# Substitutions in a minibinder against a DUF2188 protein

The site on this DUF2188 domain-containing protein from Haloferacales poses a mixed chemical problem. A binder must satisfy the backbone of an exposed strand, cover a neighboring patch of aliphatic and aromatic side chains, and accommodate the charges around both. Structures and outcomes here are computed rather than measured, with each effect inferred by comparing predicted interfaces.

Target sequence: MDSNTKIERLVEGAAWAVWVGTHRDGECKAVTADTEKDAREKALDSSEYDEVYHVDGPYQNSEPAHFEFTFYTEHRETVVVEAPNEEYAKESADSERTYRGELIQTTHTDVRRVPKERDD

Starting 68-residue binder: QKKSKKEREFLLKFRDPKTGKEKELEVIIIDSDDDDVLSVIVKPKPPLEPEERPAFFRALLLKLKELQ

In silico complex, binder last:
Amino acid sequence: MDSNTKIERLVEGAAWAVWVGTHRDGECKAVTADTEKDAREKALDSSEYDEVYHVDGPYQNSEPAHFEFTFYTEHRETVVVEAPNEEYAKESADSERTYRGELIQTTHTDVRRVPKERDD
Amino acid sequence: QKKSKKEREFLLKFRDPKTGKEKELEVIIIDSDDDDVLSVIVKPKPPLEPEERPAFFRALLLKLKELQ
Repeated sequence: MDSNTKIERLVEGAAWAVWVGTHRDGECKAVTADTEKDAREKALDSSEYDEVYHVDGPYQNSEPAHFEFTFYTEHRETVVVEAPNEEYAKESADSERTYRGELIQTTHTDVRRVPKERDD
Repeated sequence: QKKSKKEREFLLKFRDPKTGKEKELEVIIIDSDDDDVLSVIVKPKPPLEPEERPAFFRALLLKLKELQ
């Protein structure tokens, strides 16, 4: 894997700063990893030092993202129909519904992050 | 799109949000055998106070992105 690809993974993924050695004599390893434990192991495996003295992270690169909001709303629709009996009236009312009743309230709202790759 | 380099050296400026002081450090990035690890050498040593490390590393990530 070339260095530009490695850097791209680090800055686009979950990056960890693993400080090896000691405060006075050490260095930092910039690590792409899913967990702190994995980051520590990778850093030590690549290090001439034998101790980790500090770990910072994970650092997520902040880029603009697409967020999907779903609003759950309560509406009221009133329909008046003329019919020979209630059974026929119900059928007529069902057919006349517009599903665009009066907004009563927003009962719940969901949000989730969606993949950036979509063009749509 | 540029080819990667095994070693990169640059000056990195960052501001510690806790103290408000701006610092400038020499940074050397060295590729390693592990695909997931870069070595980061900071000069002078000892390079950073504990409270400065997050600001430093965030600035480092932004700098690496700019150099791509």

The binder's third strand pairs with the target through backbone hydrogen bonds from L38 and V40, while its helix lies across the adjacent patch. Every substitution is in the binder, and each trial is compared with the parent sequence, the best design so far.

## Trial 1

L38->K with L61->I comes out far behind in the prediction. In the parent sequence, L38 pairs with target A30 and packs against target K6, while helical L61 rests on target L10, A15 and Y59. The variant has no reliable pose. Placing lysine beside lysine may be costly, as may β-branching in the helix.

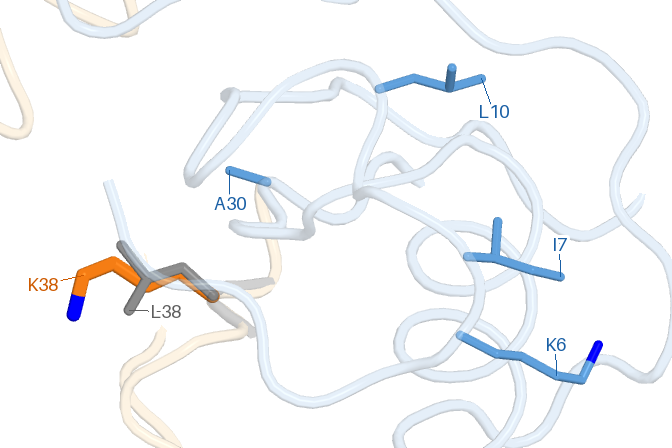
L38->K near target K6, I7, L10 and A30, with the old side chain gray, the new one orange and the target blue. These views use one predicted model apiece and draw its polar contacts as dashes; some don't hold up in repeat predictions, and the text doesn't count them.

## Trial 2

The calculation strongly disfavors R8->K, D31->E, I41->G and F57->K together. No dependable complex emerges. Originally R8 hydrogen-bonds to target N4, D31 forms a salt bridge with target K6, and I41 grazes target E27. F57 fits among target W16, A17, C28, A30 and Y59, so a charge there is a plausible, though unisolated, cause.

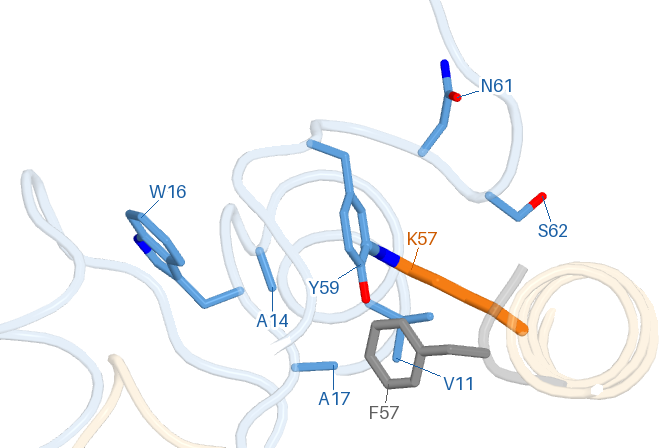
F57->K with target W16, A17 and Y59.

## Trial 3

R53->Q, F57->I, L61->V and K65->Y together fall far behind, leaving the pose uncertain. R53 normally lies against target W19 and H54 and hydrogen-bonds to target H23, whereas K65 is peripheral. Shrinking it along with F57 and L61 probably leaves the helix covering too little of the patch.

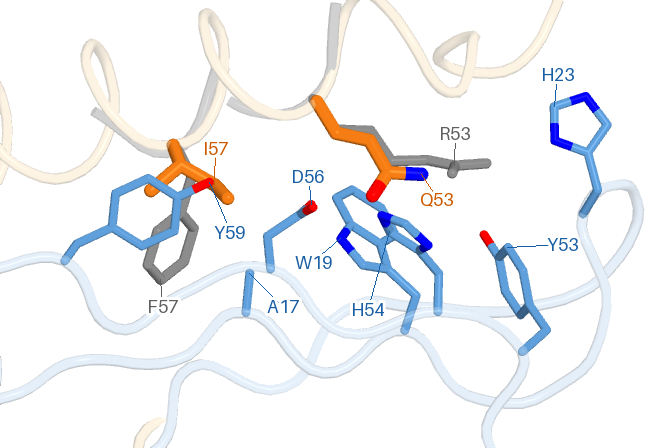
F57->I and R53->Q laid onto the earlier pose, near target A17, W19, H23 and Y59.

## Trial 4

P54->M with Q68->L leaves the prediction about level. Methionine, like proline, only brushes target Y59. At the C-terminus, leucine gives up a hydrogen bond to the target N4 backbone but packs on that residue and still on I7 and E8, apparently an even exchange. The parent sequence stays.

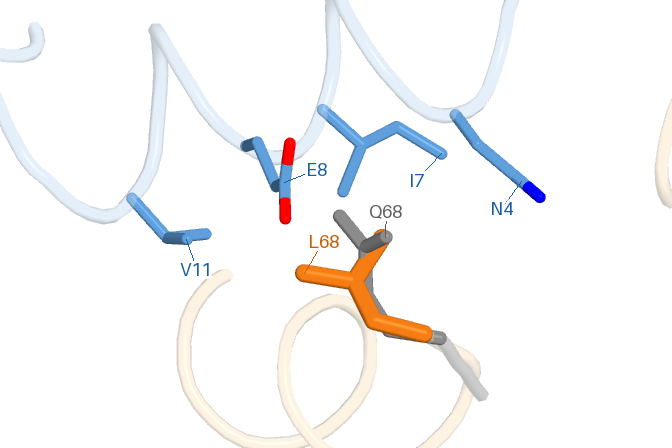
Q68->L beside target N4, I7, E8 and V11.

## Trial 5

L38->Y, V40->Y, R53->W and L61->Y are heavily disfavored by the calculation. V40 ordinarily pairs with and packs on target C28, and the other positions also face the target closely. So many rings may overcrowd the interface, although no trustworthy pose is available to show it.

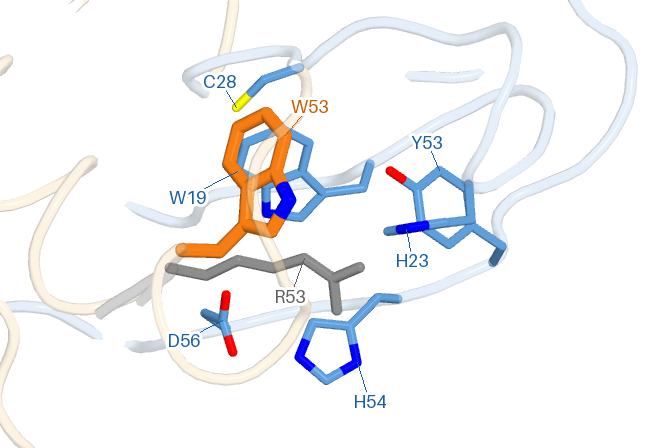
R53->W laid onto the earlier pose, near target W19, H23 and H54.

## Trial 6

The prediction puts D35->N, D36->W, V40->K and K65->N far behind, with no settled placement. In the parent's loop, D35 touches target M1 and D36 forms salt bridges with target R9 and K42. Removing both acids plausibly spoils this charge match, while lysine replaces the valine covering target C28.

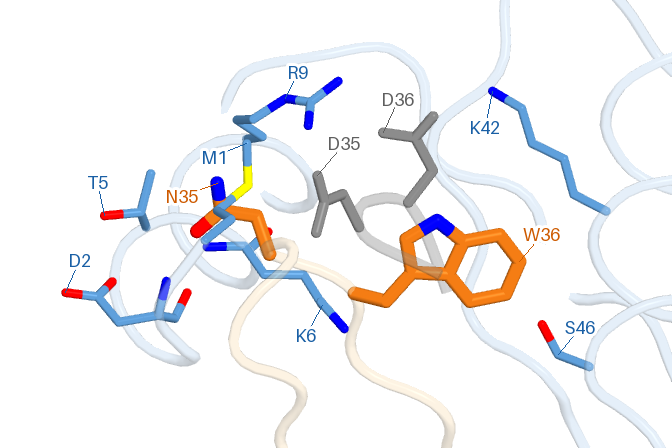
D36->W and D35->N laid onto the earlier pose, near target M1, R9 and K42.

## Trial 7

K5->E, L38->E, V40->T and L48->Q come out well behind, a large setback with no convincing pose. K5 has no steady target contact, but L38, V40 and L48 pack on target K6, C28 and W19, respectively. Making them all polar probably sacrifices nonpolar burial.

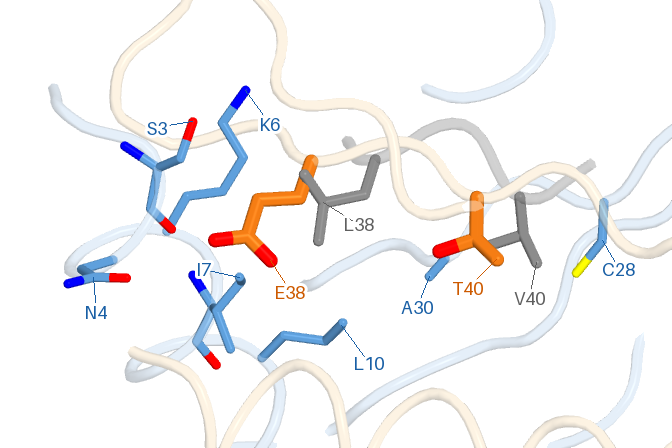
L38->E and V40->T laid onto the earlier pose, near target K6, C28 and A30.

## Trial 8

S32->T with P54->S comes out ahead in the prediction. Threonine keeps the loop's backbone hydrogen bond to target K6 and adds packing against target S46. Serine offers target Y59 a hydrogen bond that proline cannot, and binder R8 now packs on target I7. Either substitution could be responsible, and both enter the parent sequence.

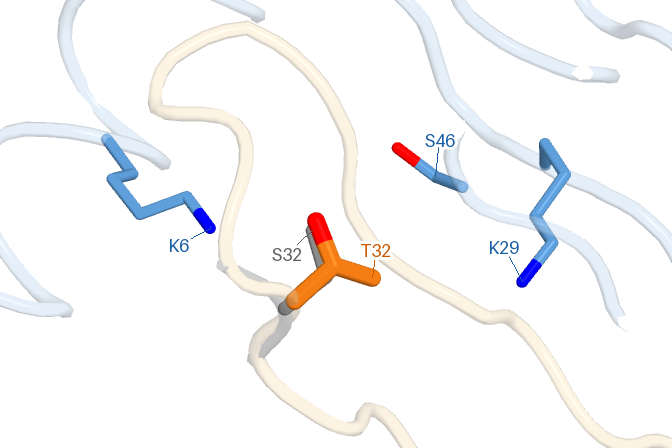
S32->T with target K6, K29 and S46.

## Trial 9

D35->M with R53->N is disfavored by the calculation. Methionine still touches target M1. Asparagine hydrogen-bonds to target H54 but no longer reaches target W19, suggesting that arginine's length matters. Binder D31 also trades its contact with target S3 for a salt bridge to K6, and binder T32 leaves target S46.

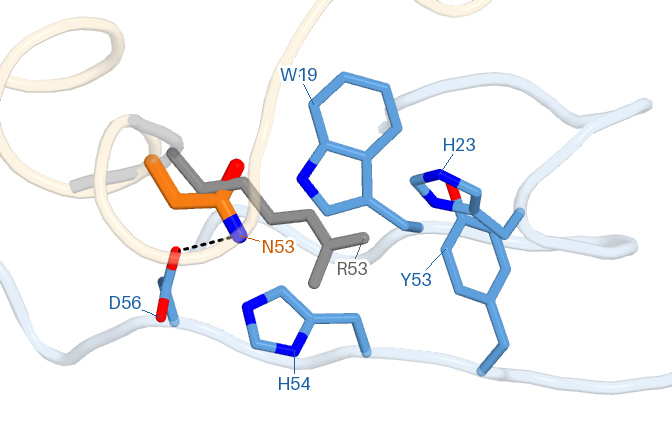
R53->N with target W19, H23 and H54.

## Trial 10

V37->Y with L64->H drops far behind, and the model cannot place the binder reliably. V37 sits among target K29, V31, K42 and S46, where tyrosine may not fit. Histidine meanwhile brings polarity to the position that packed on target I7.

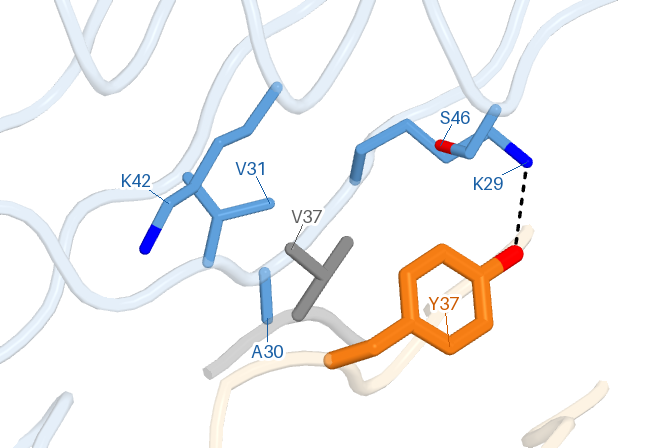
V37->Y among target K29, V31, K42 and S46.

## Trial 11

The calculation favors E7->L, R8->M, S39->T and K65->R together. Leucine makes a new contact with target S3, while methionine loses arginine's hydrogen bond to target N4 and most of its packing on I7. Threonine keeps the hydrogen bond to target K29 and packs on E27 instead of bonding to it. Arginine reaches the backbone of target V11, which lysine only skimmed. Credit cannot be divided, and all four join the parent sequence.

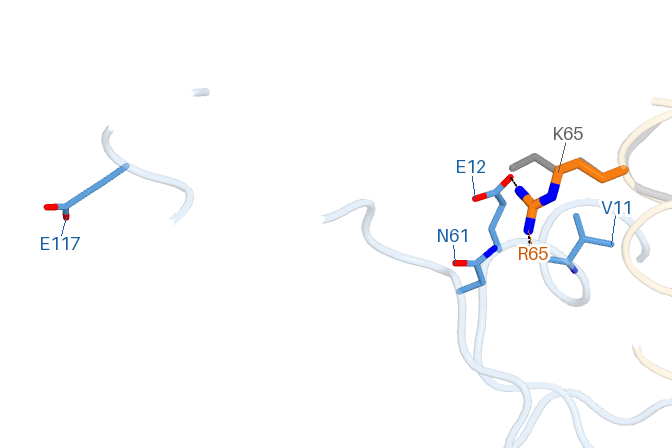
K65->R near target V11, E12 and N61.

## Trial 12

L38->N, V40->F, R58->Q and L61->D trail by a wide margin in the prediction, without a credible pose. Polar groups replace the leucines on target K6 and L10, a ring replaces the valine on target C28, and the arginine on target Y59 is shortened. Burying aspartate seems especially costly, but is not tested alone.

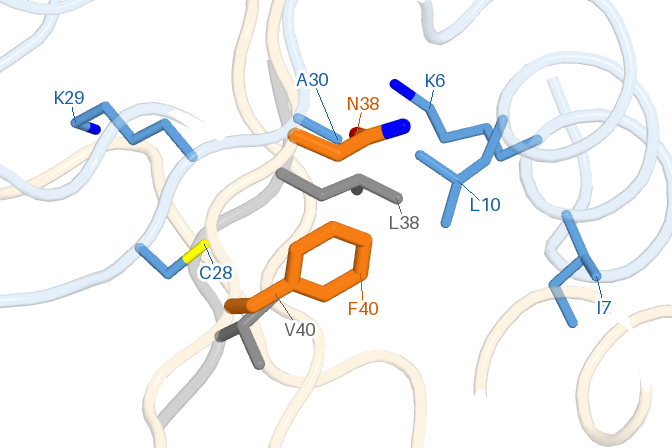
L38->N and V40->F near target K6, L10, C28 and A30.

## Trial 13

L48->A with L64->Y comes out behind. Tyrosine packs on target I7, L10 and V11, which leucine now only grazes, but alanine loses target W19. Binder P46 picks up contact with that tryptophan, yet the result suggests that the new packing does not replace what L48 supplied.

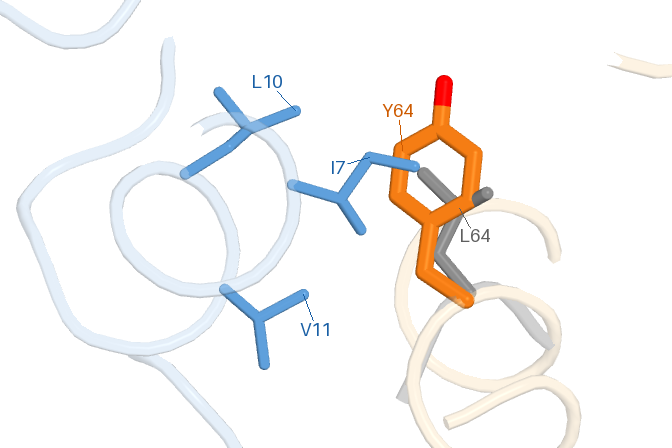
L64->Y against target I7, L10 and V11.

## Trial 14

S54->E, F57->Y, R58->Q and Q68->E are strongly disfavored by the calculation. E54 loses the hydrogen bond to target Y59, Q58 hardly reaches that ring, and E68 puts a like charge near target E8. Y57 hydrogen-bonds to the target W16 backbone and gains A15, but loses C28. Several modest penalties may be adding up.

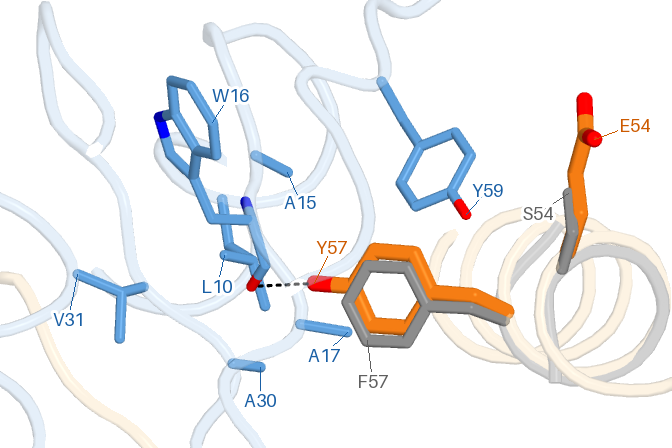
F57->Y and S54->E with target A15, W16, A17 and Y59.

## Trial 15

K2->P, K3->S, I41->V and R65->K make no clear difference to the prediction, so the parent sequence stays. Positions 2 and 3 have no steady target contact, and 41 still just skims target E27. Lysine packs on target V11 without arginine's hydrogen bond, suggesting that this bond is dispensable.

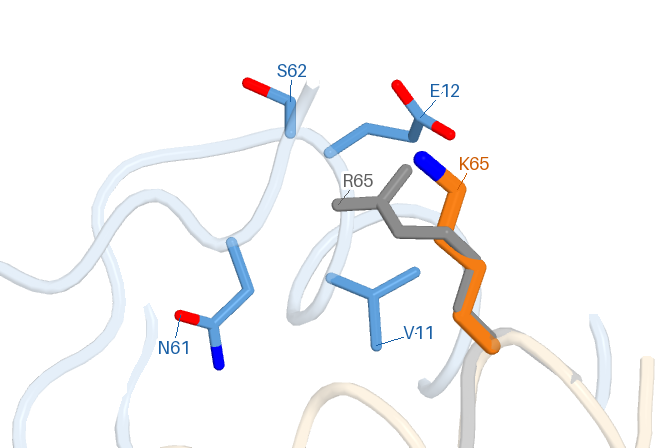
R65->K near target V11, E12 and N61.

## Trial 16

T39->W with L64->F finishes behind in the prediction. Tryptophan packs on target E27 and K29, moving its hydrogen bond from K29 to E27, and phenylalanine covers target I7, L10 and V11. However, binder F57 loses target C28 and binder Q68 loses target I7. The added bulk may disturb how the helix sits.

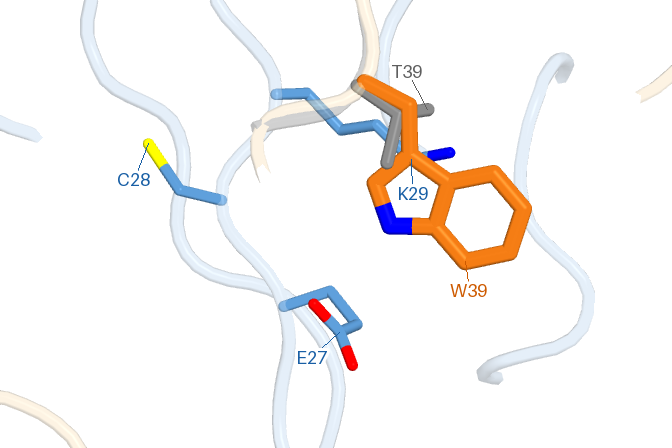
T39->W over target E27, C28 and K29.

## Trial 17

D34->Q with L38->V comes out roughly even and is not carried forward. Glutamine keeps the backbone hydrogen bond to target K6 and adds packing on K42 and S46, without evident benefit. Valine preserves both the pairing with target A30 and the packing on K6, consistent with a modest aliphatic side chain being sufficient.

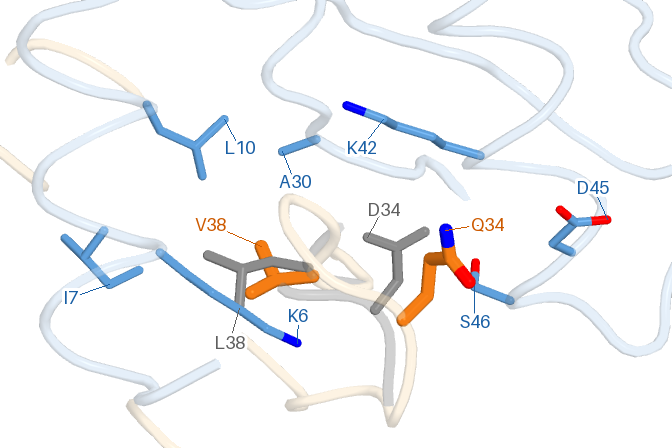
L38->V and D34->Q with target K6, A30, K42 and S46.

## What the predictions favor

The best design comes from trial 11 and carries E7->L, R8->M, S32->T, S39->T, P54->S and K65->R. It comes out far ahead of the start, with a confidently predicted interface.

Final sequence: QKKSKKLMEFLLKFRDPKTGKEKELEVIIIDTDDDDVLTVIVKPKPPLEPEERSAFFRALLLKLRELQ

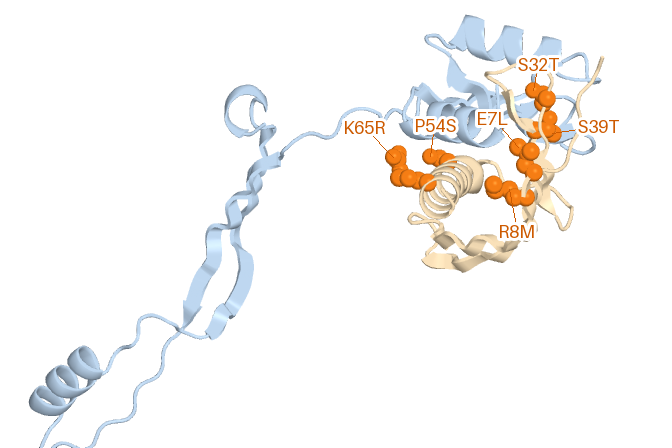
The final complex, with the target pale blue, the binder pale orange and side chains changed from the start as orange spheres.

The predictions favor a binder strand paired with target C28 and A30, carrying compact aliphatic side chains: valine at 37 and 40, and leucine or valine at 38. The preceding loop supplies acids, D31 for target K6 and D36 for target R9 and K42. On the helix, F57 and L61 fill the nonpolar patch, while binder L48, R53 and F56 cover target W19. Small hydroxyl side chains at binder positions 32, 39 and 54 accompany the gains.

Because substitutions came in groups, these preferences are inferences. The predictions argue against charged or polar groups in the nonpolar core, extra aromatic bulk on the strand or at 64, shorter side chains over target W19, and an acid near target E8.